Designing a minibinder against D-ribose pyranase

A tyrosine on a helix of D-ribose pyranase, from Mycoplasmopsis pulmonis, is the landmark of this site, where nonpolar side chains sit among charged ones. The binder is a 65-residue miniprotein with three helices. All structures and changes in binding described here come from computation, not experiment.

Target sequence: MYNQDFQIINTTLNETLSRIQTNQKIVVCDPYFPIPVGANILDLSLIANVPSFKQLMFLIIENLHIKALVLSNEIKEHNYDYLAYLISSKLPISLSNNFEEFKYLSSQNDVVLYVRVGELTPFSNTIVVAGKA

Starting binder: SEEEELEELFEELLAEVQEEAERRAEEYGEDEDMVPLLRDPDFQKELKAAFFERERLRRRLRRQQ

Modelled complex:
Amino acid sequence: MYNQDFQIINTTLNETLSRIQTNQKIVVCDPYFPIPVGANILDLSLIANVPSFKQLMFLIIENLHIKALVLSNEIKEHNYDYLAYLISSKLPISLSNNFEEFKYLSSQNDVVLYVRVGELTPFSNTIVVAGKA
Amino acid sequence: SEEEELEELFEELLAEVQEEAERRAEEYGEDEDMVPLLRDPDFQKELKAAFFERERLRRRLRRQQ
């Protein structure tokens, strides 16, 4: 099998990753996440669970210097294996107090892109905080 | 072997994340529930499986570049 299938070819995503500055954010979100009006959206959802959160997060982590990941606290109870997956990346992880705080943090003007994926598992949302290149 | 190397790297990962979680809980009262979670054998198995999956994928990707 040809492993170049892990290369990002989406032009919007590649442009965002190349231009993003330290402390700017990308939100990777499920189809149910309430994206703010007027936001810059890359909707990659195709069919249920495609692309998966794990697939997209792997690609972002391999192609961006990341300062921190922010998750909602509910992930500990509702999406155990996704939390384990992100902890395995060794990146600093911060948990918001709850999903309402997560939504507030994800709605600030430092978010440059919302990437919607097809993952249907609840609380499969991540704020990616860009680090120094 | 690769499996022995990954086992060693995983033990390092586990120690690091446990120490950080304990520090945050003790110093700031943050994410106190993370401490028992990271000590849970079932979570550790999930974390190990995730780490192996990620590392094997990363190594495969780098061999193809």
């Amino acid at each position: 099998m040809y492993n170049q299938d892990f290369q990002i070819i989406n032009t919007t995503l590649n442009e965002t990753l190349s231009r993003i500055q330290t402390n700017q954010k990308i939100v990777v979100c499920d189809p149910y996440f309430p994206i703010p009006v007027g936001a810059n959206i890359l909707d990659l959802s195709l069919i249920a669970n495609v692309p998966s959160f794990k697939q997209l997060m792997f690609l972002i982590i391999e192609n961006l210097h990341i300062k921190a990941l922010v998750l909602s606290n509910e992930i500990k109870e509702h999406n155990y294996d996704y939390l384990a997956y992100l902890i395995s990346s060794k990146l600093p992880i911060s948990l918001s107090n709850n999903f309402e705080e997560f939504k507030y943090l994800s709605s600030q003007n430092d978010v440059v892109l919302y990437v919607r994926v097809g993952e249907l598992t609840p609380f499969s949302n991540t704020i990616v905080v860009a680090g120094k290149a | 072997s690769e499996e022995e190397e990954l086992e060693e790297l995983f033990e390092e990962l586990l120690a690091e994340v446990q120490e950080e979680a304990e520090r945050r809980a003790e110093e700031y009262g943050e994410d106190e529930d993370m401490v028992p979670l990271l000590r849970d054998p079932d979570f550790q198995k999930e974390l190990k499986a995730a780490f192996f999956e990620r590392e094997r994928l990363r190594r495969r990707l780098r061999r193809q570049q």

The landmark is the target's Tyr80. Every replacement is made in the binder, and each variant is compared with the working design, the best one so far.

1. Problem: Is D31V/F43I expected to enhance or reduce affinity? Solution: It is expected to reduce it greatly, so the starting binder remains the working design. In the binder's third helix, Phe43 lies against the target's Tyr80, Ala84 and Ile87, with a backbone hydrogen bond to Tyr80. Ile43 keeps only the packing with Tyr80. Binder loop position 31 is marginal as either Asp or Val, though nearby Asp33 loses its salt bridge to the target's Lys76. Losing the broad aromatic ring is a plausible cause, but the replacements are not separated.

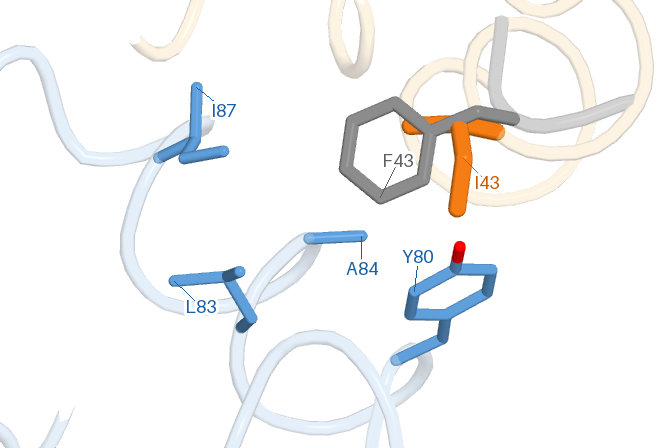
F43I beside the target's Tyr80, Leu83, Ala84 and Ile87, with the old side chain gray, the new one orange and target residues blue. Each close-up shows one of several predicted models, with close polar atoms joined by dashes; the text goes by what most predictions agree on, which may be fewer bonds.

2. Problem: Does the R60T variant lose affinity? Solution: No, predicted affinity is preserved, and the working design stands. Arg60, late in the binder's third helix, only grazes the target's Asn3, and threonine makes no lasting contact. There seems to be little here to lose.

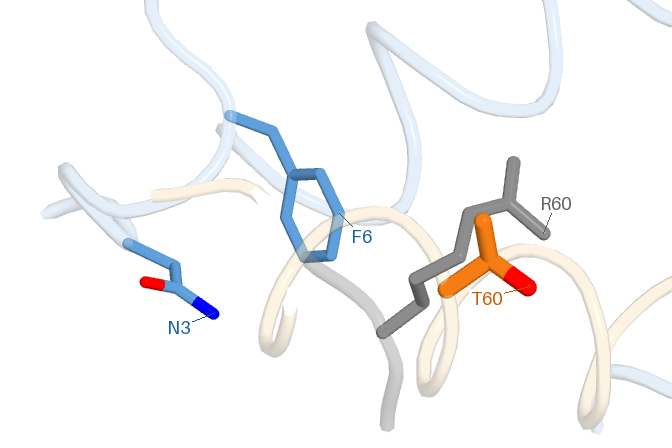
R60T with the target's Asn3 and Phe6.

3. Problem: Does D42S make a better or a worse binder? Solution: Neither; it is modelled as comparable and is not adopted. Aspartate and serine at this third-helix position both just brush the target's Tyr80, so the negative charge appears dispensable.

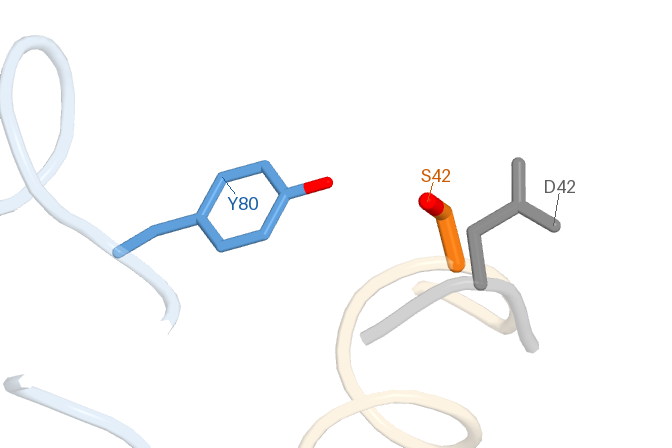
D42S with the target's Tyr80.

4. Problem: Would you keep or drop D31K/L37M? Solution: Either would do, as predicted binding does not shift; the working design stays. The binder's Lys31 remains at the fringe, near the target's Asn73 and Asn97. In the second helix, Leu37 skims the target's Tyr80 and Leu83, while the longer, flexible methionine settles against both and against Lys76. Added contact does not necessarily bring a gain.

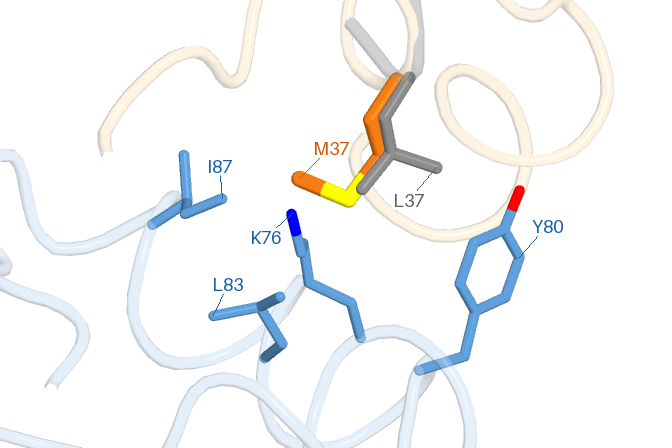
L37M with the target's Lys76, Tyr80, Leu83 and Ile87.

5. Problem: What is the likely effect of A50I? Solution: Likely a large loss in predicted binding, so it is discarded. Ala50, midway along the binder's third helix, rests on the target's Tyr85, and isoleucine also reaches Ala84. Elsewhere, the binder's Arg58 leaves the target's Phe58, and its Arg24 gains a hydrogen bond to the target's Ser94. These shifts suggest that a bulky, β-branched, nonpolar side chain fits poorly here and nudges the binder out of place.

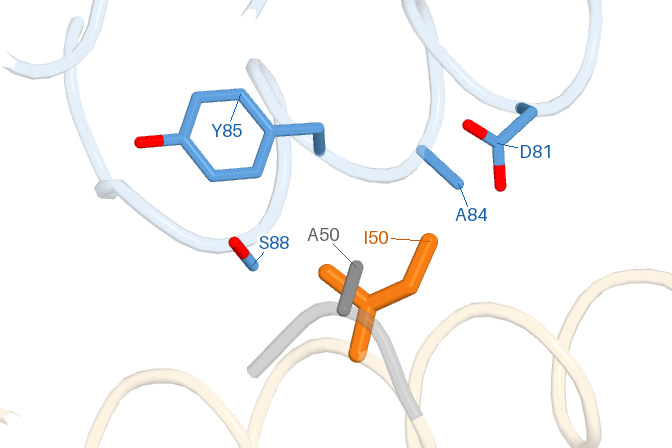
A50I with the target's Asp81, Ala84, Tyr85 and Ser88.

6. Problem: Does V17E/F43I make the binder stick better? Solution: No, predicted binding is far worse, and the variant is dropped. No reliable bound arrangement emerges, so its contacts are unknown. In the working design, first-helix Val17 and third-helix Phe43 both touch the target's Ile87. Adding a charge beside that nonpolar residue while removing the ring could spoil the patch. F43I now features in two large losses, though never alone.

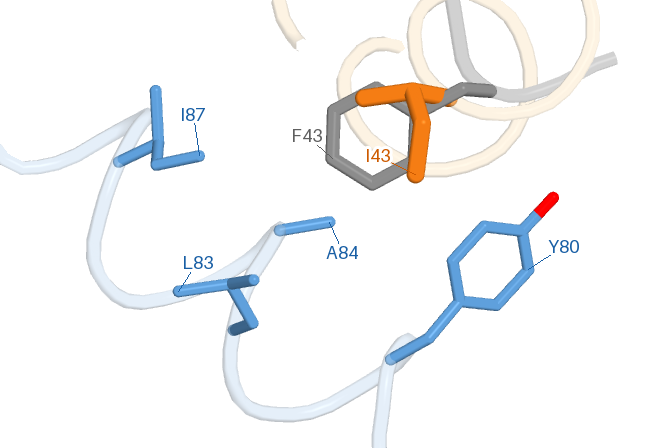
F43I with the target's Tyr80, Leu83, Ala84 and Ile87.

7. Problem: Should E46V/R54F raise or lower affinity? Solution: It is expected to raise it, and this becomes the working design. Both positions lie in the binder's third helix. Glu46 sits close to the target's Asp81, a like charge; valine removes that pairing while still touching Tyr80 and Asp81. The binder's Arg54 contacts the target's Tyr85 and Ser89 and forms a salt bridge with Glu62. Phenylalanine gives up the bridge but nestles among the target's Phe58, Ile61, Tyr85, Ser88 and Ser89. The binder's Phe51 also gains a backbone hydrogen bond to the target's Ser88. Reduced repulsion and better nonpolar burial may both help; neither replacement can claim the credit alone.

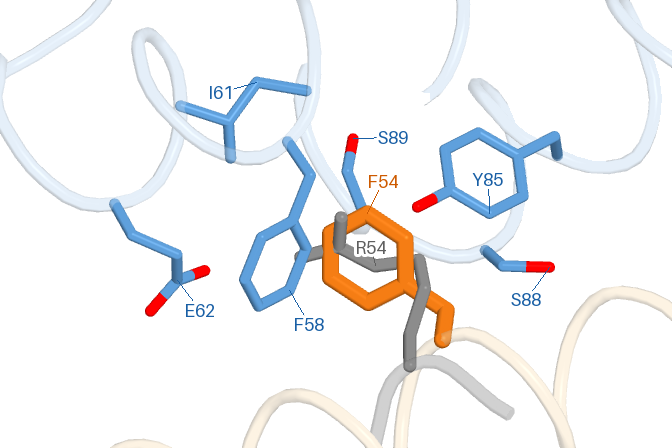
R54F with the target's Phe58, Ile61, Glu62, Tyr85, Ser88 and Ser89.

8. Problem: Does R63Y cost any affinity? Solution: No, computed affinity holds steady, and the working design is unchanged. Near the binder's C-terminus, Arg63 has no stable partner, and tyrosine makes only glancing contact with the target's Asn3. The ring probably has too little surface within reach.

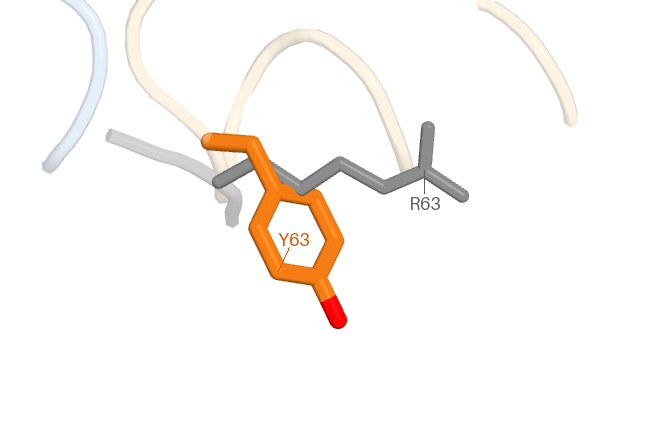
R63Y, with no target residue close enough to be drawn.

9. Problem: Is the binder better or worse with F51Y/R62F? Solution: Neither, by prediction, so the pair is not carried forward. In the third helix, Tyr51 keeps the packing and backbone hydrogen bond that Phe51 makes with the target's Ser88, and its hydroxyl finds no new partner. The binder's Arg62 hovers near the target's Met1 and Tyr2, whereas Phe62 leans on Tyr2, with no evident benefit.

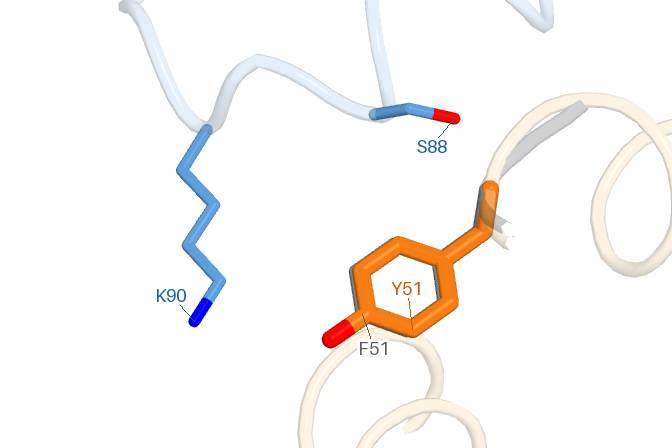
F51Y with the target's Ser88 and Lys90.

10. Problem: Is L61F worth keeping? Solution: It makes no real difference to predicted binding, and leucine stays. Late in the binder's third helix, Leu61 touches the target's Tyr2, Phe6 and Glu62 and forms a backbone-to-backbone hydrogen bond with Asn3. Phenylalanine retains Phe6 and Glu62 but trades the Tyr2 and Asn3 contacts for the target's Phe58. The binder's Arg60 likewise swaps a hydrogen bond to the target's Asn3 for a salt bridge with Asp5. The exchanges may simply cancel.

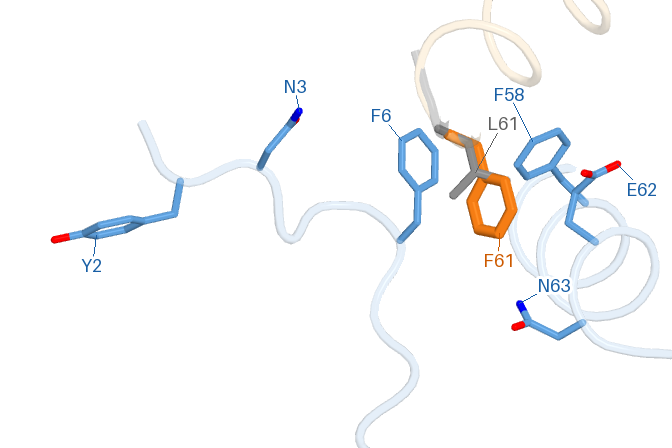
L61F with the target's Tyr2, Asn3, Phe6, Phe58, Glu62 and Asn63.

11. Problem: What is A50N likely to do? Solution: It is predicted to improve binding, and it joins E46V/R54F in the working design. Before the replacement, the binder's Ala50 touches the target's Ala84 and Tyr85. Asparagine keeps both and adds hydrogen bonds to the target's Lys54 and to the side chain and backbone of Asp81. Its amide can both donate and accept hydrogen bonds, which probably explains why it suits a spot where the similarly sized isoleucine fared badly in the starting binder.

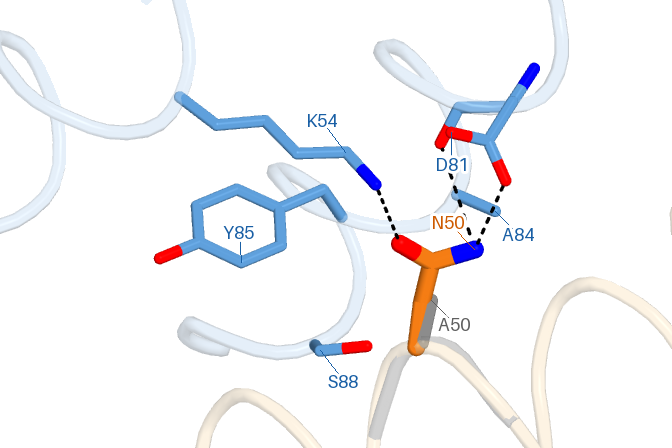
A50N with the target's Lys54, Asp81, Ala84, Tyr85 and Ser88.

12. Problem: Does N50A/F54I help the binder hold on? Solution: No, modelled binding falls sharply, and the working design is retained. The binder's Ala50 loses the asparagine's hydrogen bonds and touches only the target's Tyr85. Its Ile54 keeps the target's Tyr85 and Ser88 but no longer reaches Phe58, Ile61 or Ser89. The backbone hydrogen bond from the binder's Phe51 also disappears. Undoing A50N presumably explains part of the loss, and the size of the drop suggests that isoleucine is also a poor substitute for the ring.

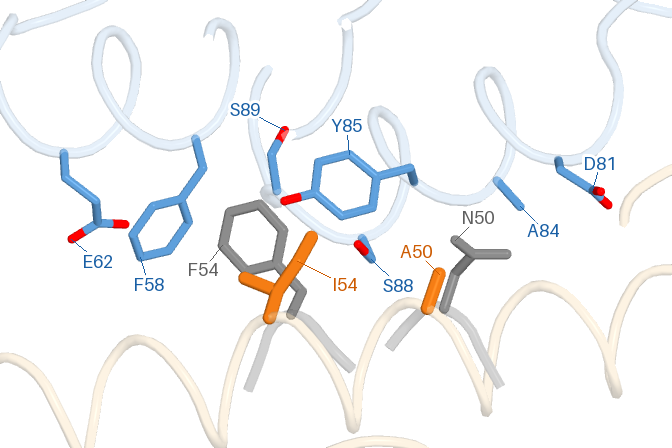
N50A/F54I with the target's Phe58, Glu62, Asp81, Ala84, Tyr85, Ser88 and Ser89.

13. Problem: Is L57S expected to strengthen or weaken binding? Solution: It is expected to do neither, and it is not adopted. Like leucine, serine at this third-helix position touches the target's Phe6 and Phe58. Farther along, the binder's Leu61 lets go of the target's Tyr2 and Asn3, and its Arg62 loses a salt bridge to the target's Glu62. The contacts do not explain why this costs so little.

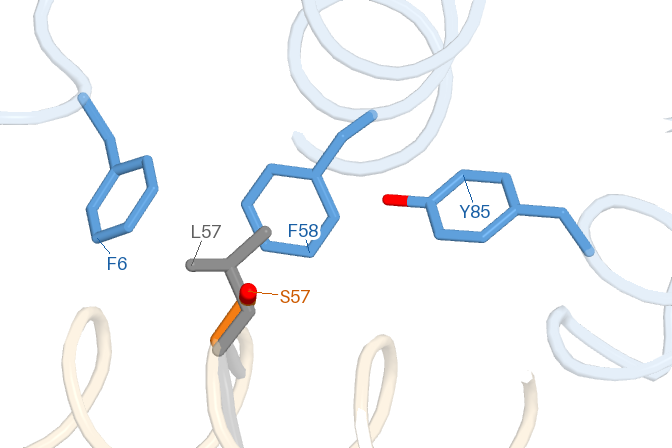
L57S with the target's Phe6, Phe58 and Tyr85.

14. Problem: Is affinity lost with D33G/E53D? Solution: No, it is predicted to hold, and the working design stays. Glycine in the binder's second helix removes Asp33's salt bridge to the target's Lys76. In the third helix, the shorter Asp53 loses Glu53's salt bridge to the target's Lys54 and its contact with Tyr85. Surface salt bridges compete with water, which may be why these appear expendable.

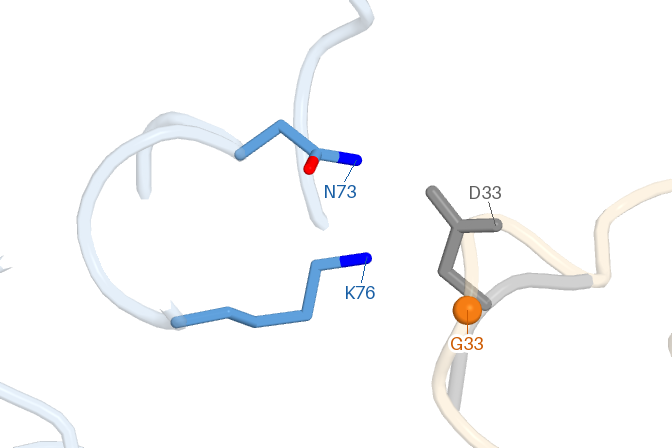
D33G with the target's Asn73 and Lys76.

15. Problem: Does L13F/L57S give a better or a worse binder? Solution: A comparable one in the model, so nothing is carried forward. In the binder's first helix, Leu13 touches the target's Lys90, and phenylalanine extends to Ile87 and Ser88 as well. The binder's Ser57 keeps the target's Phe58 but loses Phe6, and its Phe51 no longer rests against the target's Ser88. The new ring may just redistribute contact.

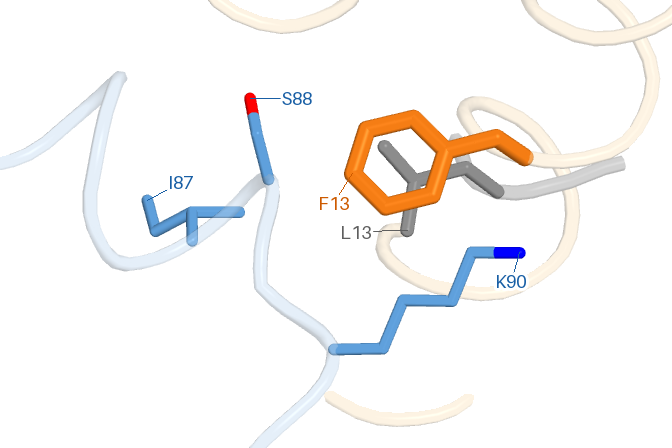
L13F with the target's Ile87, Ser88 and Lys90.

16. Problem: Would you keep L13F/R39H or let it go? Solution: Either way, predicted binding is level; the working design stands. Second-helix position 39 has no steady partner as Arg or His. The binder's Phe13 again spans the target's Ile87, Ser88 and Lys90, and again its Phe51 loses packing with Ser88. The two rings may compete for the same surface.

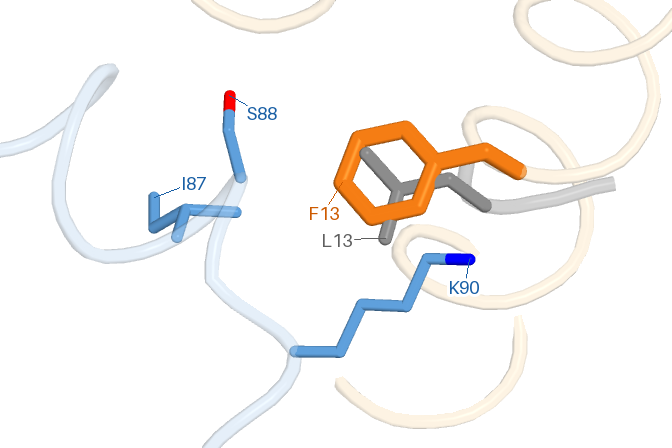
L13F with the target's Ile87, Ser88 and Lys90.

17. Problem: What is the likely effect of Q64A? Solution: Likely no real change in computed binding, so glutamine stays. At the end of the binder's third helix, Gln64 lies against the target's Asn3, while alanine only grazes Met1. Contact between these chain ends seems to contribute little.

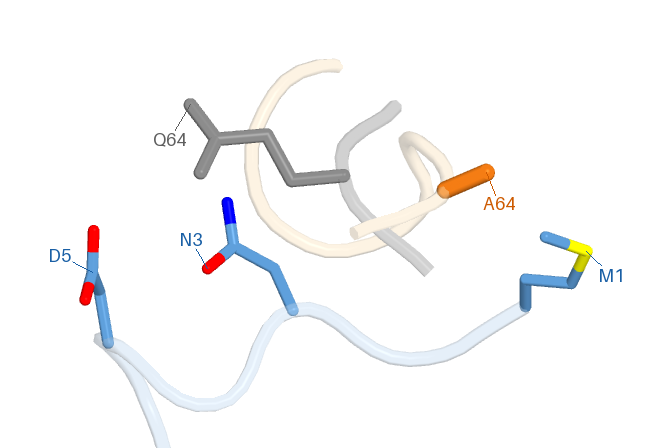
Q64A with the target's Met1, Asn3 and Asp5.

The best design overall is variant 11, carrying E46V/A50N/R54F. It is predicted to bind far better than the starting binder, and its interface is modelled with confidence.

Final binder: SEEEELEELFEELLAEVQEEAERRAEEYGEDEDMVPLLRDPDFQKVLKANFFEFERLRRRLRRQQ

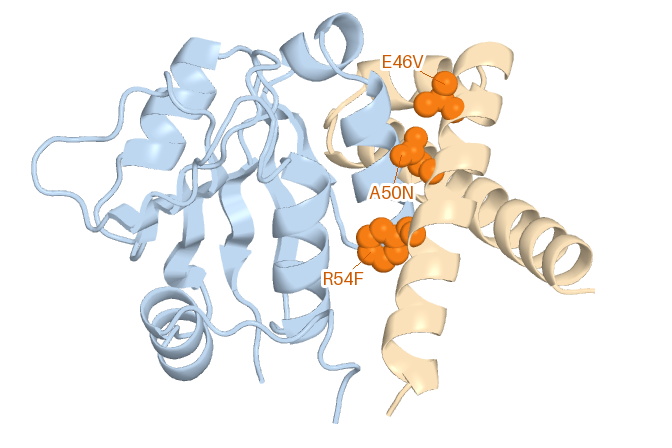
The whole final complex, with the target pale blue, the binder pale orange and the side chains that differ from the start as orange spheres.

The predictions favor an interface carried by the binder's third helix, lying along the target from Tyr80 to Ser89. Binder position 50 calls for a compact polar side chain, asparagine, able to hydrogen-bond with the target's Lys54 and Asp81; this is the only gain isolated to one replacement. Paired changes point to an aromatic ring at binder position 54, filling the space by the target's Phe58, Ile61 and Tyr85, and an uncharged residue at 46, beside the target's Asp81. They also favor keeping the binder's Phe43 over the target's Tyr80, Ala84 and Ile87, with nonpolar Val17 alongside.

The predictions disfavor isoleucine at binder position 50 and, on evidence from pairs only, isoleucine at 43 or 54 and glutamate at 17. The binder's salt bridges from positions 33 and 53, extra bulk at 13 or 37, and the replacements tried from 57 onward make little difference to computed binding.